A leucine near the target's N terminus sat where the nanobody's CDR2 and CDR3 converged, on a largely hydrophobic helical surface beside a proline-rich tail. The target was a transcription regulator PadR N-terminal domain-containing protein.

Target sequence: MRVTLGVAVVLRIFLDDVAQPRYGYELMQRTGFASGKLYPILARLEASGWLEGEFEAGDPATLGRPQRRWYRLTDHGVASARHELARLHAQLSPSPAPLRPQVGPA

Starting nanobody: EVQLVESGGGLVQPGGSLRLSCAASGFTIRGNRIGWFRQAPGQEREFVAWIIIILGFTYYSDSAKGRFTISRDNAKNTVYLQMNSLKPEDTGVYFCAKDADLSFSPDGFDSWGQGTQVTVSS

Modelled complex:
């Protein structure tokens, strides 16, 4: 699976506490990603076998709200995420040439 | 509206220290890469340091490594550059910039502050 910086940001949150399941709302709060950016990332990770997701226990009447879907890294996901974040960290280097910013008037 | 406002520049003697601040508004720094650049008169703008906030990844130019430290305060939506052991060649206008795309492109910085002057002189 291709790990972009956006995917890496999501993976970092899961790796901070592998045992902690995460809800989409929490992930949006912690990343600052809107749902339209976050949920495609979660879907890709789940489809790749890196995340597993499940609805919380209990029915909506007992909970007083809709069931939330939680996510957790699989064992494969943990190993793969650690590998890809280390690889990504190694690839990120400052350019030896001057960066060319967008020329902006004030 | 995306805005970046640098502050903390000034006149300092060689060997001195300054702490620059980059206050961000219109976006959350957490999901972004923020960089510091500088430009001396008659020279091209050069990279100093950047941070990918939520990953905690930091990188420094050769001239900054060991003397400068980039950091953040997510609650204040602010990035800092602590500059120690300042030299006359560190003189210039310091800009902060934001990489909205979170790409690997070195040219990914697309929003810039107005800059703050740092002068290192006897």
């Amino acid at each position: 699976m291709r790990v972009t910086l956006g995917v890496a940001v999501v993976l970092r949150i899961f790796l901070d506490d592998v045992a902690q399941p995460r809800y989409g709302y929490e992930l949006m709060q912690r990343t600052g990603f809107a749902s339209g950016k976050l949920y495609p990332i979660l879907a890709r990770l789940e489809a790749s076998g890196w995340l597993e997701g499940e609805f919380e226990a209990g029915d909506p009447a007992t909970l007083g709200r809709p069931q939330r879907r939680w996510y957790r890294l699989t064992d494969h996901g943990v190993a793969s995420a650690r590998h890809e974040l280390a690889r990504l960290h190694a690839q990120l280097s400052p350019s030896p040439a001057p960066l060319r910013p967008q020329v902006g008037p004030a | 509206e995306v805005q970046l406002v640098e502050s903390g520049g000034g006149l300092v003697q060689p060997g001195g220290s300054l702490r620059l601040s980059c206050a961000a508004s219109g976006f959350t720094i957490r999901g972004n890469r923020i960089g510091w650049f500088r430009q001396a008169p008659g020279q091209e703008r050069e990279f100093v340091a950047w941070i990918i906030i939520i990953l905690g990844f930091t990188y420094y130019s050769d001239s900054a490594k060991g003397r400068f430290t980039i950091s953040r305060d997510n609650a204040k939506n602010t990035v800092y550059l602590q500059m120690n052991s300042l030299k006359p060649e560190d003189t210039g206008v310091y800009f902060c910039a934001k990489d909205a795309d979170l790409s690997f492109s070195p040219d990914g910085f697309d929003s810039w502050g107005q800059g703050t002057q740092v002068t290192v002189s006897s």

All structures and binding outcomes here came from computation, and none was measured. Numbering is sequential along each chain rather than by an antibody scheme. Every substitution was made in the binder, on the running best of the moment.

## Step 1: Phe57Arg + Ser103Thr + Phe104Tyr

Binder Phe57 lay against target His89 and Leu92, Phe104 bridged target Leu5 and Leu92, and Ser103 had no steady partner. The modelled interface deteriorated, and the starting design was kept. The variant could not be placed reliably. Added polarity around target Leu92 may have been responsible, though no substitution was isolated.

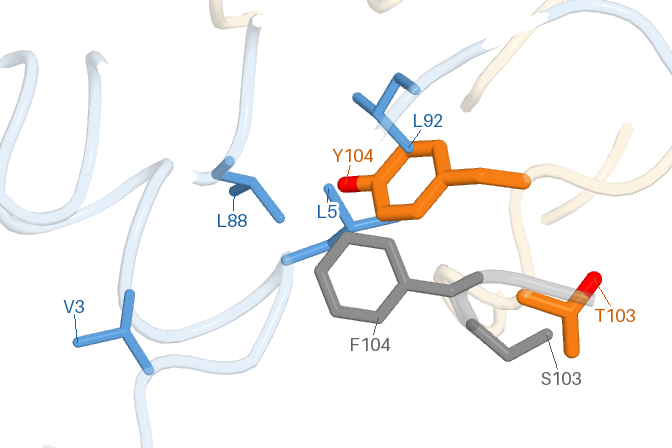
Phe104Tyr and Ser103Thr overlaid on the earlier pose, with old side chains gray, new ones orange, and target Val3, Leu5, Leu88 and Leu92 blue. Dashes in these pictures mark polar contacts in a single prediction; the text counts only contacts that most of the models share.

## Step 2: Leu55Asp + Asp107Phe

Binder Leu55 covered target Ala8, Val9 and Arg12, while Asp107 grazed target Leu99. Predicted affinity was lower, and no dependable pose emerged. Even with an arginine nearby, a carboxylate would probably pay to shed its water against alanine and valine.

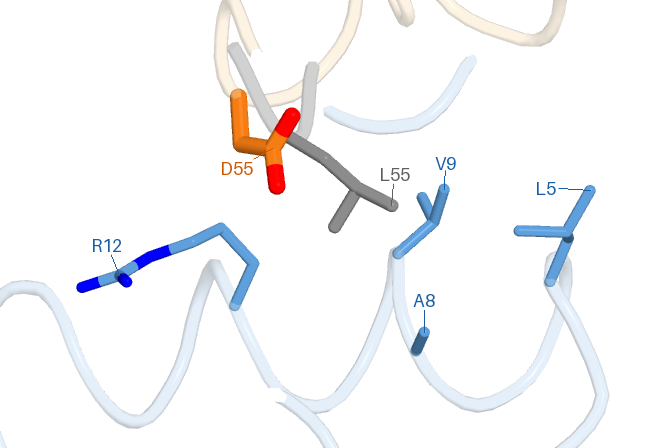
Leu55Asp overlaid on the earlier pose beside target Leu5, Ala8, Val9 and Arg12.

## Step 3: Phe104Leu

This time the CDR3 ring against target Leu5 and Leu92 was changed alone. The modelled interaction got stronger, and the variant became the running best. Leu104 kept both partners, and a shift in pose brought binder Ile54 onto target Arg12. A smaller, more pliable hydrophobe probably let the surfaces settle together.

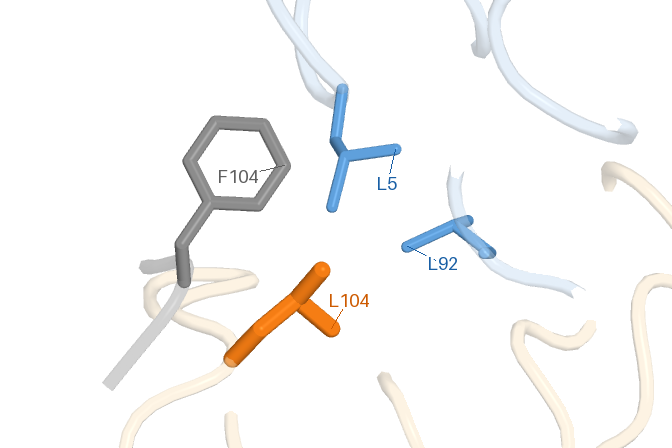
Phe104Leu beside target Leu5 and Leu92, with the old binder superposed on the new pose.

## Step 4: Phe57Gln

Binder Phe57 now rested on target Leu88, His89 and Leu92. With glutamine there, predicted affinity was much lower. No reliable pose was found, but a flexible amide was presumably a poor replacement for a broad ring on this helix.

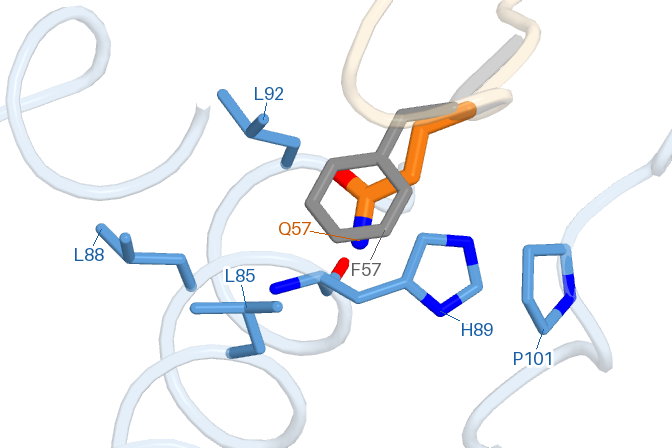
Phe57Gln overlaid on the earlier pose near target Leu85, Leu88, His89 and Leu92.

## Step 5: Arg30Ser + Ile34Val + Tyr59His

Binder Arg30 hydrogen-bonded to the backbone of target Gln29 and Arg30 and leaned on the latter. Binder Tyr59 touched target Pro94, and Ile34 made no stable contact. The modelled interface improved, and all three substitutions were carried forward.

In the shifted pose, Ser30 kept a bond to the backbone of target Arg30, Val34 stayed out of contact, and His59 only brushed target Leu92 and Pro94. Binder Trp50 left target Leu92. Serine may have supplied its bond with less side chain to immobilize, but the contacts did not clearly explain the gain.

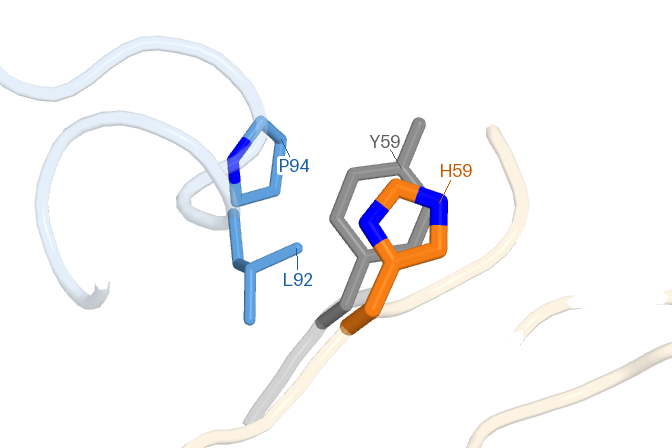
Tyr59His beside target Leu92 and Pro94.

## Step 6: Gly31Val + Leu102Val

Binder Gly31 shared a main-chain hydrogen bond with target Thr31, and Leu102 sat on target Leu5 and Val9. The pair proved far inferior by the score. Val31 met target Val9 and Thr31 without that bond, Val102 merely skimmed the surface, and the binder moved, taking its Ile54 off target Arg12 and its Leu55 off target Val9. Branching close to the backbone may have been awkward at either site.

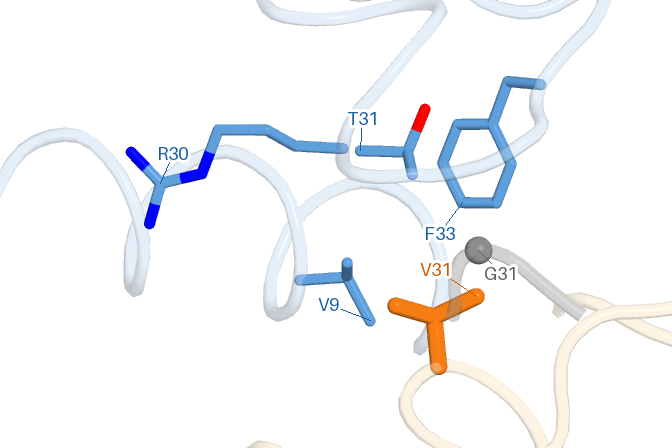
Gly31Val among target Val9, Arg30, Thr31 and Phe33.

## Step 7: Leu102Ile

The binder leucine on target Leu5 and Val9 was exchanged for its isomer. The modelled interaction got much weaker. Ile102 retained target Leu5 but traded Val9 for Phe33 as the pose shifted. Since hydrophobicity hardly changed, side-chain shape was the likely cause.

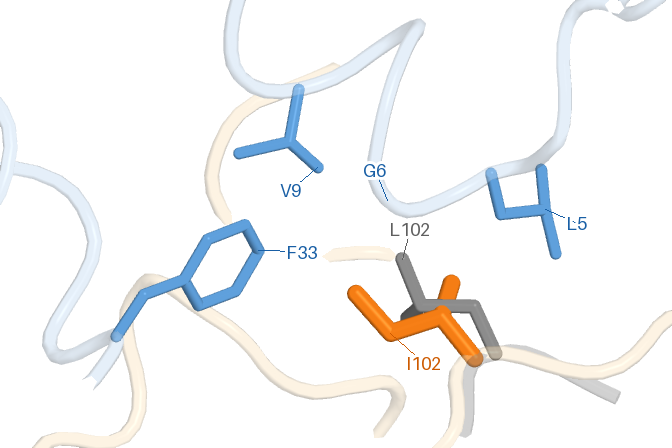
Leu102Ile near target Leu5, Gly6, Val9 and Phe33, with the binders superposed.

## Step 8: Ser30Arg + Leu104Phe

Two starting residues returned, replacing Ser30, which bonded to the backbone of target Arg30, and Leu104, which touched target Leu5. The modelled interface deteriorated sharply, leaving no trustworthy pose. This agreed with steps 3 and 5, although the two reversions could not be weighed separately.

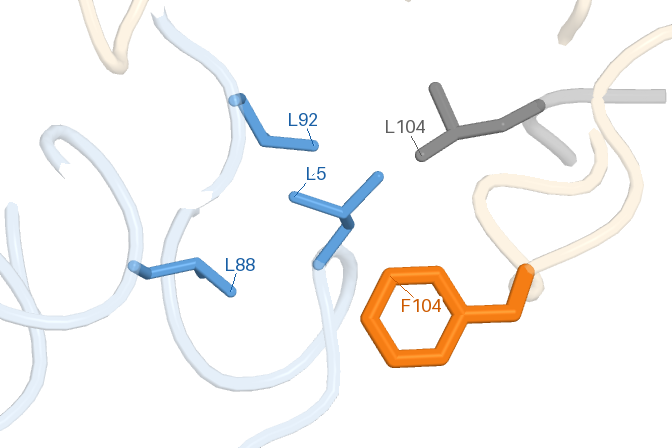
Leu104Phe overlaid on the earlier pose beside target Leu5, Leu88 and Leu92.

## Step 9: Ala100Ser

Binder Ala100 used its backbone to hydrogen-bond with target Lys37. Predicted affinity was essentially unchanged, so the running best kept alanine. Serine made the same bond, which presumably depended little on the side chain.

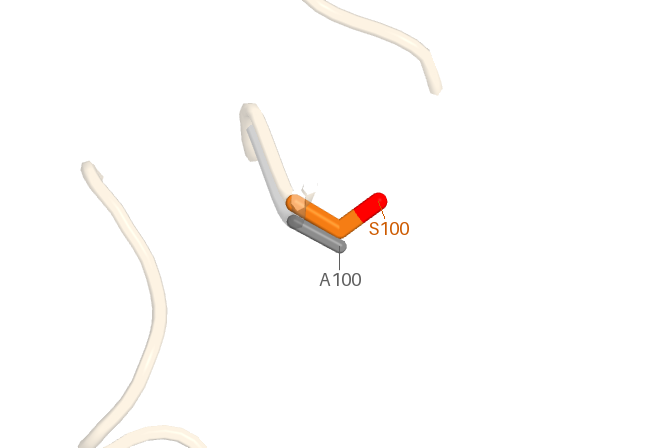
Ala100Ser, with no target residue near enough to draw.

## Step 10: Gly31Thr

The glycine bonded to the main chain of target Thr31 was now replaced on its own. The result was far inferior by the score. The new threonine touched that same target residue but lost the bond. Binder Trp50 regained target Leu92 while Ile54 lost target Arg12, both as in step 6. The close backbone approach seemed to need glycine's small size or conformational freedom.

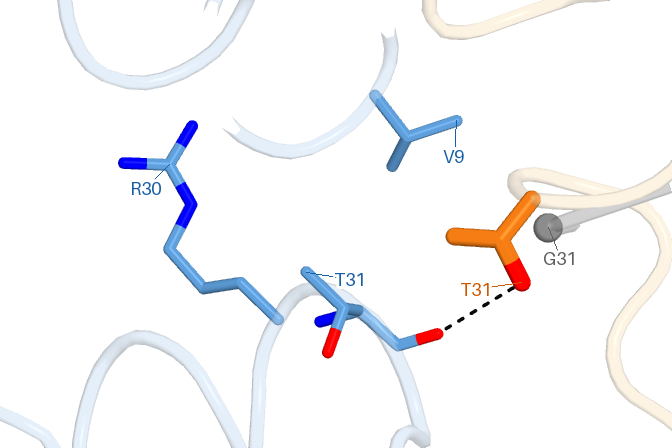
Gly31Thr near target Val9, Arg30 and Thr31, with the binders superposed.

## Step 11: Ile54Pro

Binder Ile54 nestled among target Val9, Arg12, Ile13 and Thr31. Proline made the modelled interaction much weaker. Only the Val9 contact survived, suggesting that the ring lacked the reach to fill this hollow, and it may also have constrained CDR2.

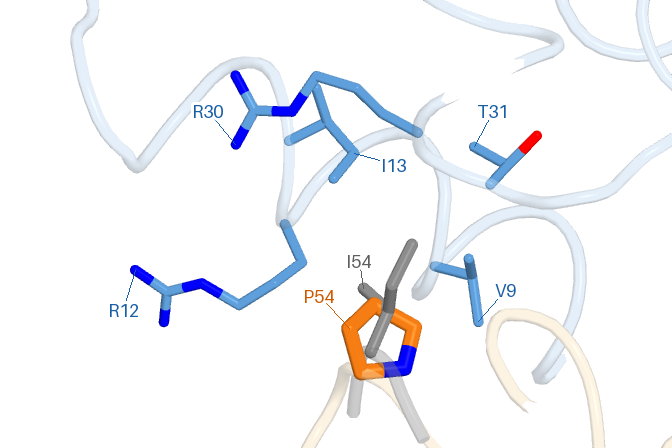
Ile54Pro facing target Val9, Arg12, Ile13 and Thr31.

## Step 12: Leu55Val + Ala100Trp

Binder Leu55 spanned target Ala8, Val9 and Arg12, and the Ala100 backbone held target Lys37. Predicted affinity came out much lower, and the binder's placement was uncertain. Valine may have been too short, or tryptophan too bulky for its place in CDR3.

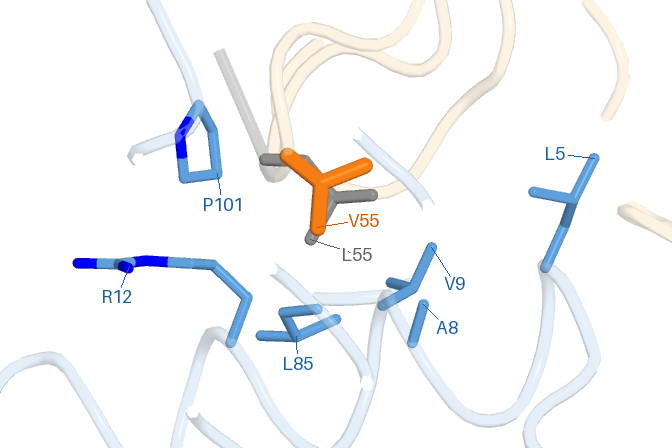
Leu55Val near target Leu5, Ala8, Val9 and Arg12.

## Step 13: Leu102Gly + Leu104Phe

Both binder leucines touched target Leu5, and Leu102 also reached target Val9. The modelled interface deteriorated greatly. Gly102 scarcely met the target, whereas Phe104 spread over target Thr4, Leu5, Leu88 and Leu92. In the altered pose, target Leu92 gained binder Trp50 and lost Phe57. The larger ring may have displaced its neighbor, or glycine may have loosened the loop.

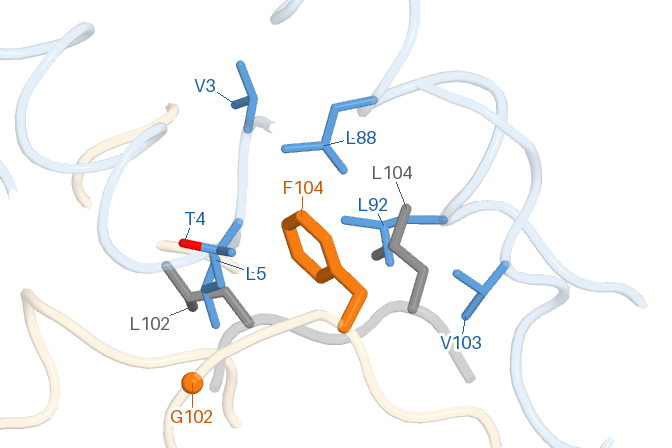
Leu104Phe and Leu102Gly near target Thr4, Leu5, Leu88 and Leu92, with the binders superposed.

## Step 14: Gly31Leu + His59Gln

Binder Gly31 supplied the backbone bond to target Thr31, while His59 lightly touched target Leu92 and Pro94. By the score, the variant was far inferior. Gln59 hydrogen-bonded to target Ser93, but Leu31 found no steady partner, binder Ile52 left target Leu5, and Ile54 left target Arg12 and Ile13. Given step 10, losing glycine was the likelier cause.

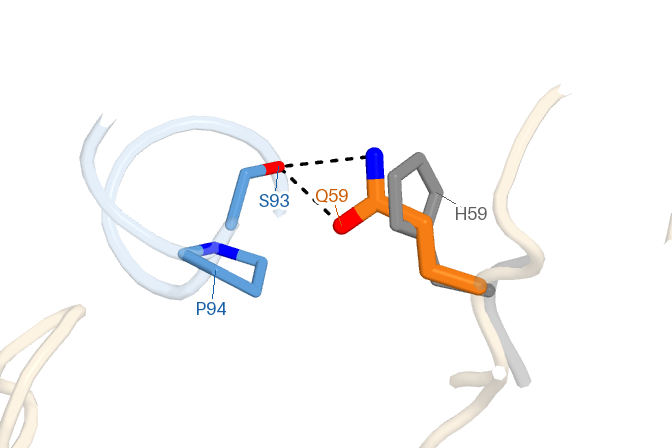
His59Gln beside target Ser93 and Pro94, with the binders superposed.

## Step 15: Ile54Val + Leu55Phe + Leu102Gly

All three original residues converged on target Val9, with Ile54 also reaching target Ile13, Leu55 target Ala8, and Leu102 target Leu5. The modelled interaction became much weaker. Val54 kept target Val9 and made a backbone bond to Arg12, Phe55 crossed to target Leu88, His89 and Leu92, and Gly102 lost contact. The rearrangement probably sacrificed too much packing around Val9.

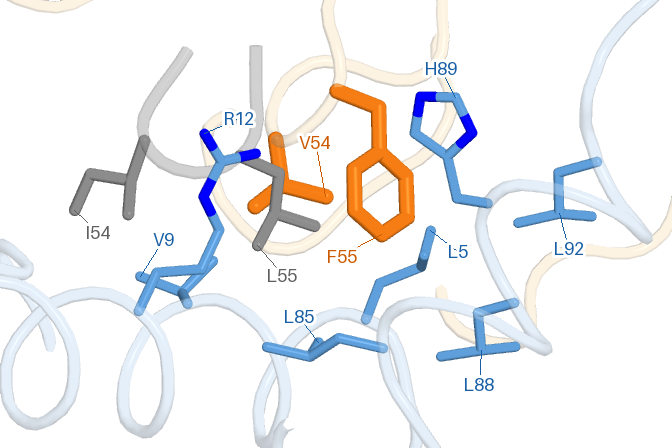
Leu55Phe and Ile54Val among target Val9, Arg12, Leu88, His89 and Leu92.

## Step 16: Ala100Ser + Leu102Lys

Binder Ala100 had its backbone bond to target Lys37, and Leu102 lay on target Leu5 and Val9. Predicted affinity was higher, making this the running best.

Neither new residue held a steady target contact. Instead the pose shifted, bringing binder Thr28 onto target Gly32, and framework Phe37 and Glu44 onto target Pro96 and Pro98, while binder Phe57 released target Leu88 and Leu92. Because Ala100Ser alone had been neutral, lysine was the probable driver, perhaps favoring solvent and so a pose that engaged the tail.

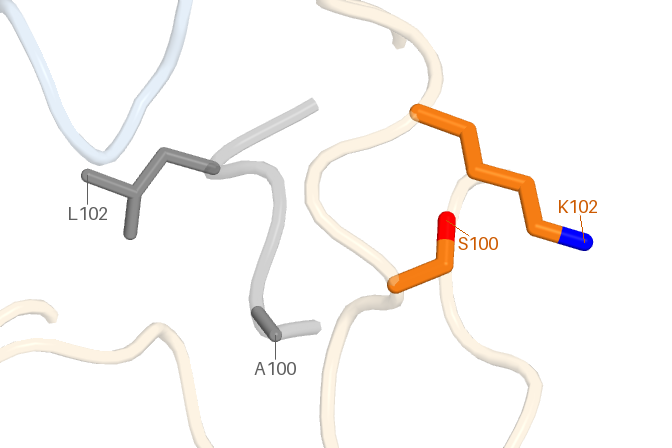
Leu102Lys and Ala100Ser in superposed binders, with no target residue near enough to draw.

## Step 17: His59Tyr + Asp107Asn

By now binder His59 hydrogen-bonded to target Ser95 and the Ser93 backbone, and Asp107 to the backbone of target Ala97. The modelled interface deteriorated. Tyr59 lay against target Ser93 and Pro94, bonding to the latter's backbone, but Asn107 disengaged and binder Phe37 and Glu44 lost packing on the tail. Either substitution could have disturbed the bonds that positioned it.

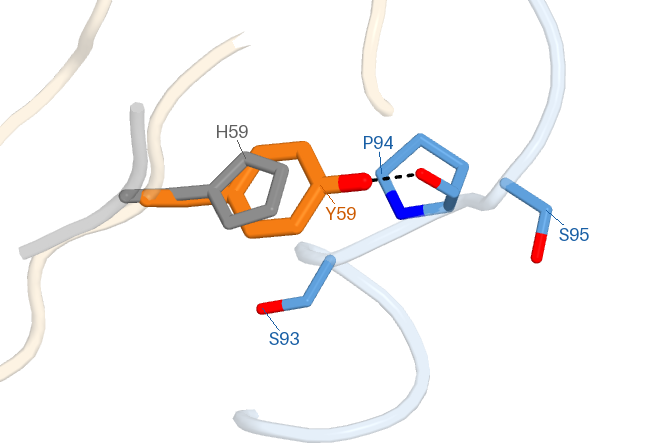
His59Tyr beside target Ser93, Pro94 and Ser95.

## Step 18: Ile54Glu + Leu55Gln + Pro106Met

Binder Ile54 and Leu55 covered the patch around target Val9 and Arg12, and Pro106 rested against target Pro94 and Pro96. Predicted affinity was far lower, with no credible pose to inspect. Polar groups on the hydrophobic patch were a plausible cause, though losing the rigid proline may have contributed.

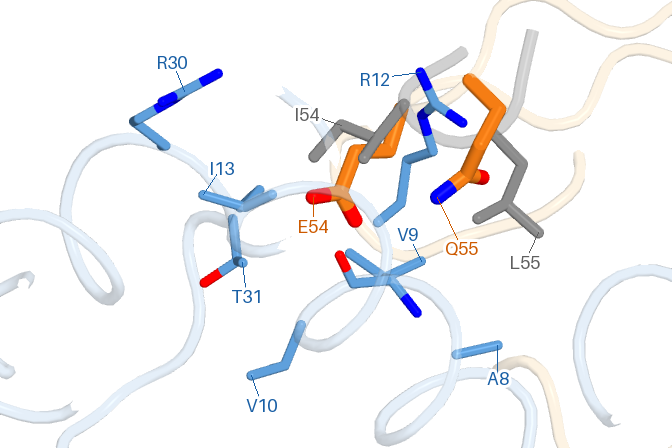
Leu55Gln and Ile54Glu overlaid on the earlier pose near target Ala8, Val9, Arg12 and Ile13.

## What the predictions favored

The best design overall came from step 16 and carried Arg30Ser + Ile34Val + Tyr59His + Ala100Ser + Leu102Lys + Phe104Leu. It was far superior to the start by the score, and its interface was predicted with confidence.

Final nanobody: EVQLVESGGGLVQPGGSLRLSCAASGFTISGNRVGWFRQAPGQEREFVAWIIIILGFTHYSDSAKGRFTISRDNAKNTVYLQMNSLKPEDTGVYFCAKDSDKSLSPDGFDSWGQGTQVTVSS

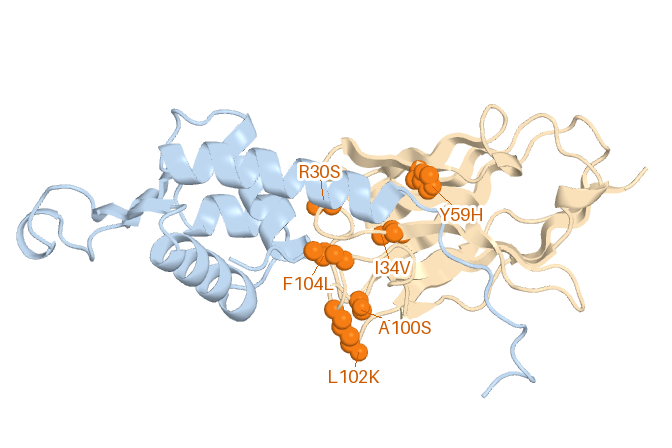
The final complex, with the target pale blue, the binder pale orange, and side chains that differ from the start as orange spheres.

On the target's helices, the predictions favored hydrophobic side chains of particular shapes: binder Ile54 and Leu55 around target Val9, Ile52 and Leu104 on target Leu5, and the ring of Phe57 against target His89. Leucine suited position 104 better than phenylalanine. Alongside this core, binder Gly31 was best left without a side chain, Ser30 bonded to the target backbone, and Asp101, never varied, formed a salt bridge with target Lys37 and bonds to the backbone of Leu5 and Gly6.

Along the target's tail, the favored design combined hydrogen bonds from binder His59, Asp107 and the Arg45 backbone with packing from Pro106, Phe109 and framework residues including Phe37, Phe47 and Trp50. At position 102, a lysine without steady contact was preferred to a packed leucine, at least beside Ser100.

The predictions argued against threonine at binder position 31, proline at 54, glutamine at 57 and isoleucine at 102, each tested alone. With less certainty, because they came in combinations, they also disfavored other bulky residues at 31 and shorter or polar replacements at 54 and 55.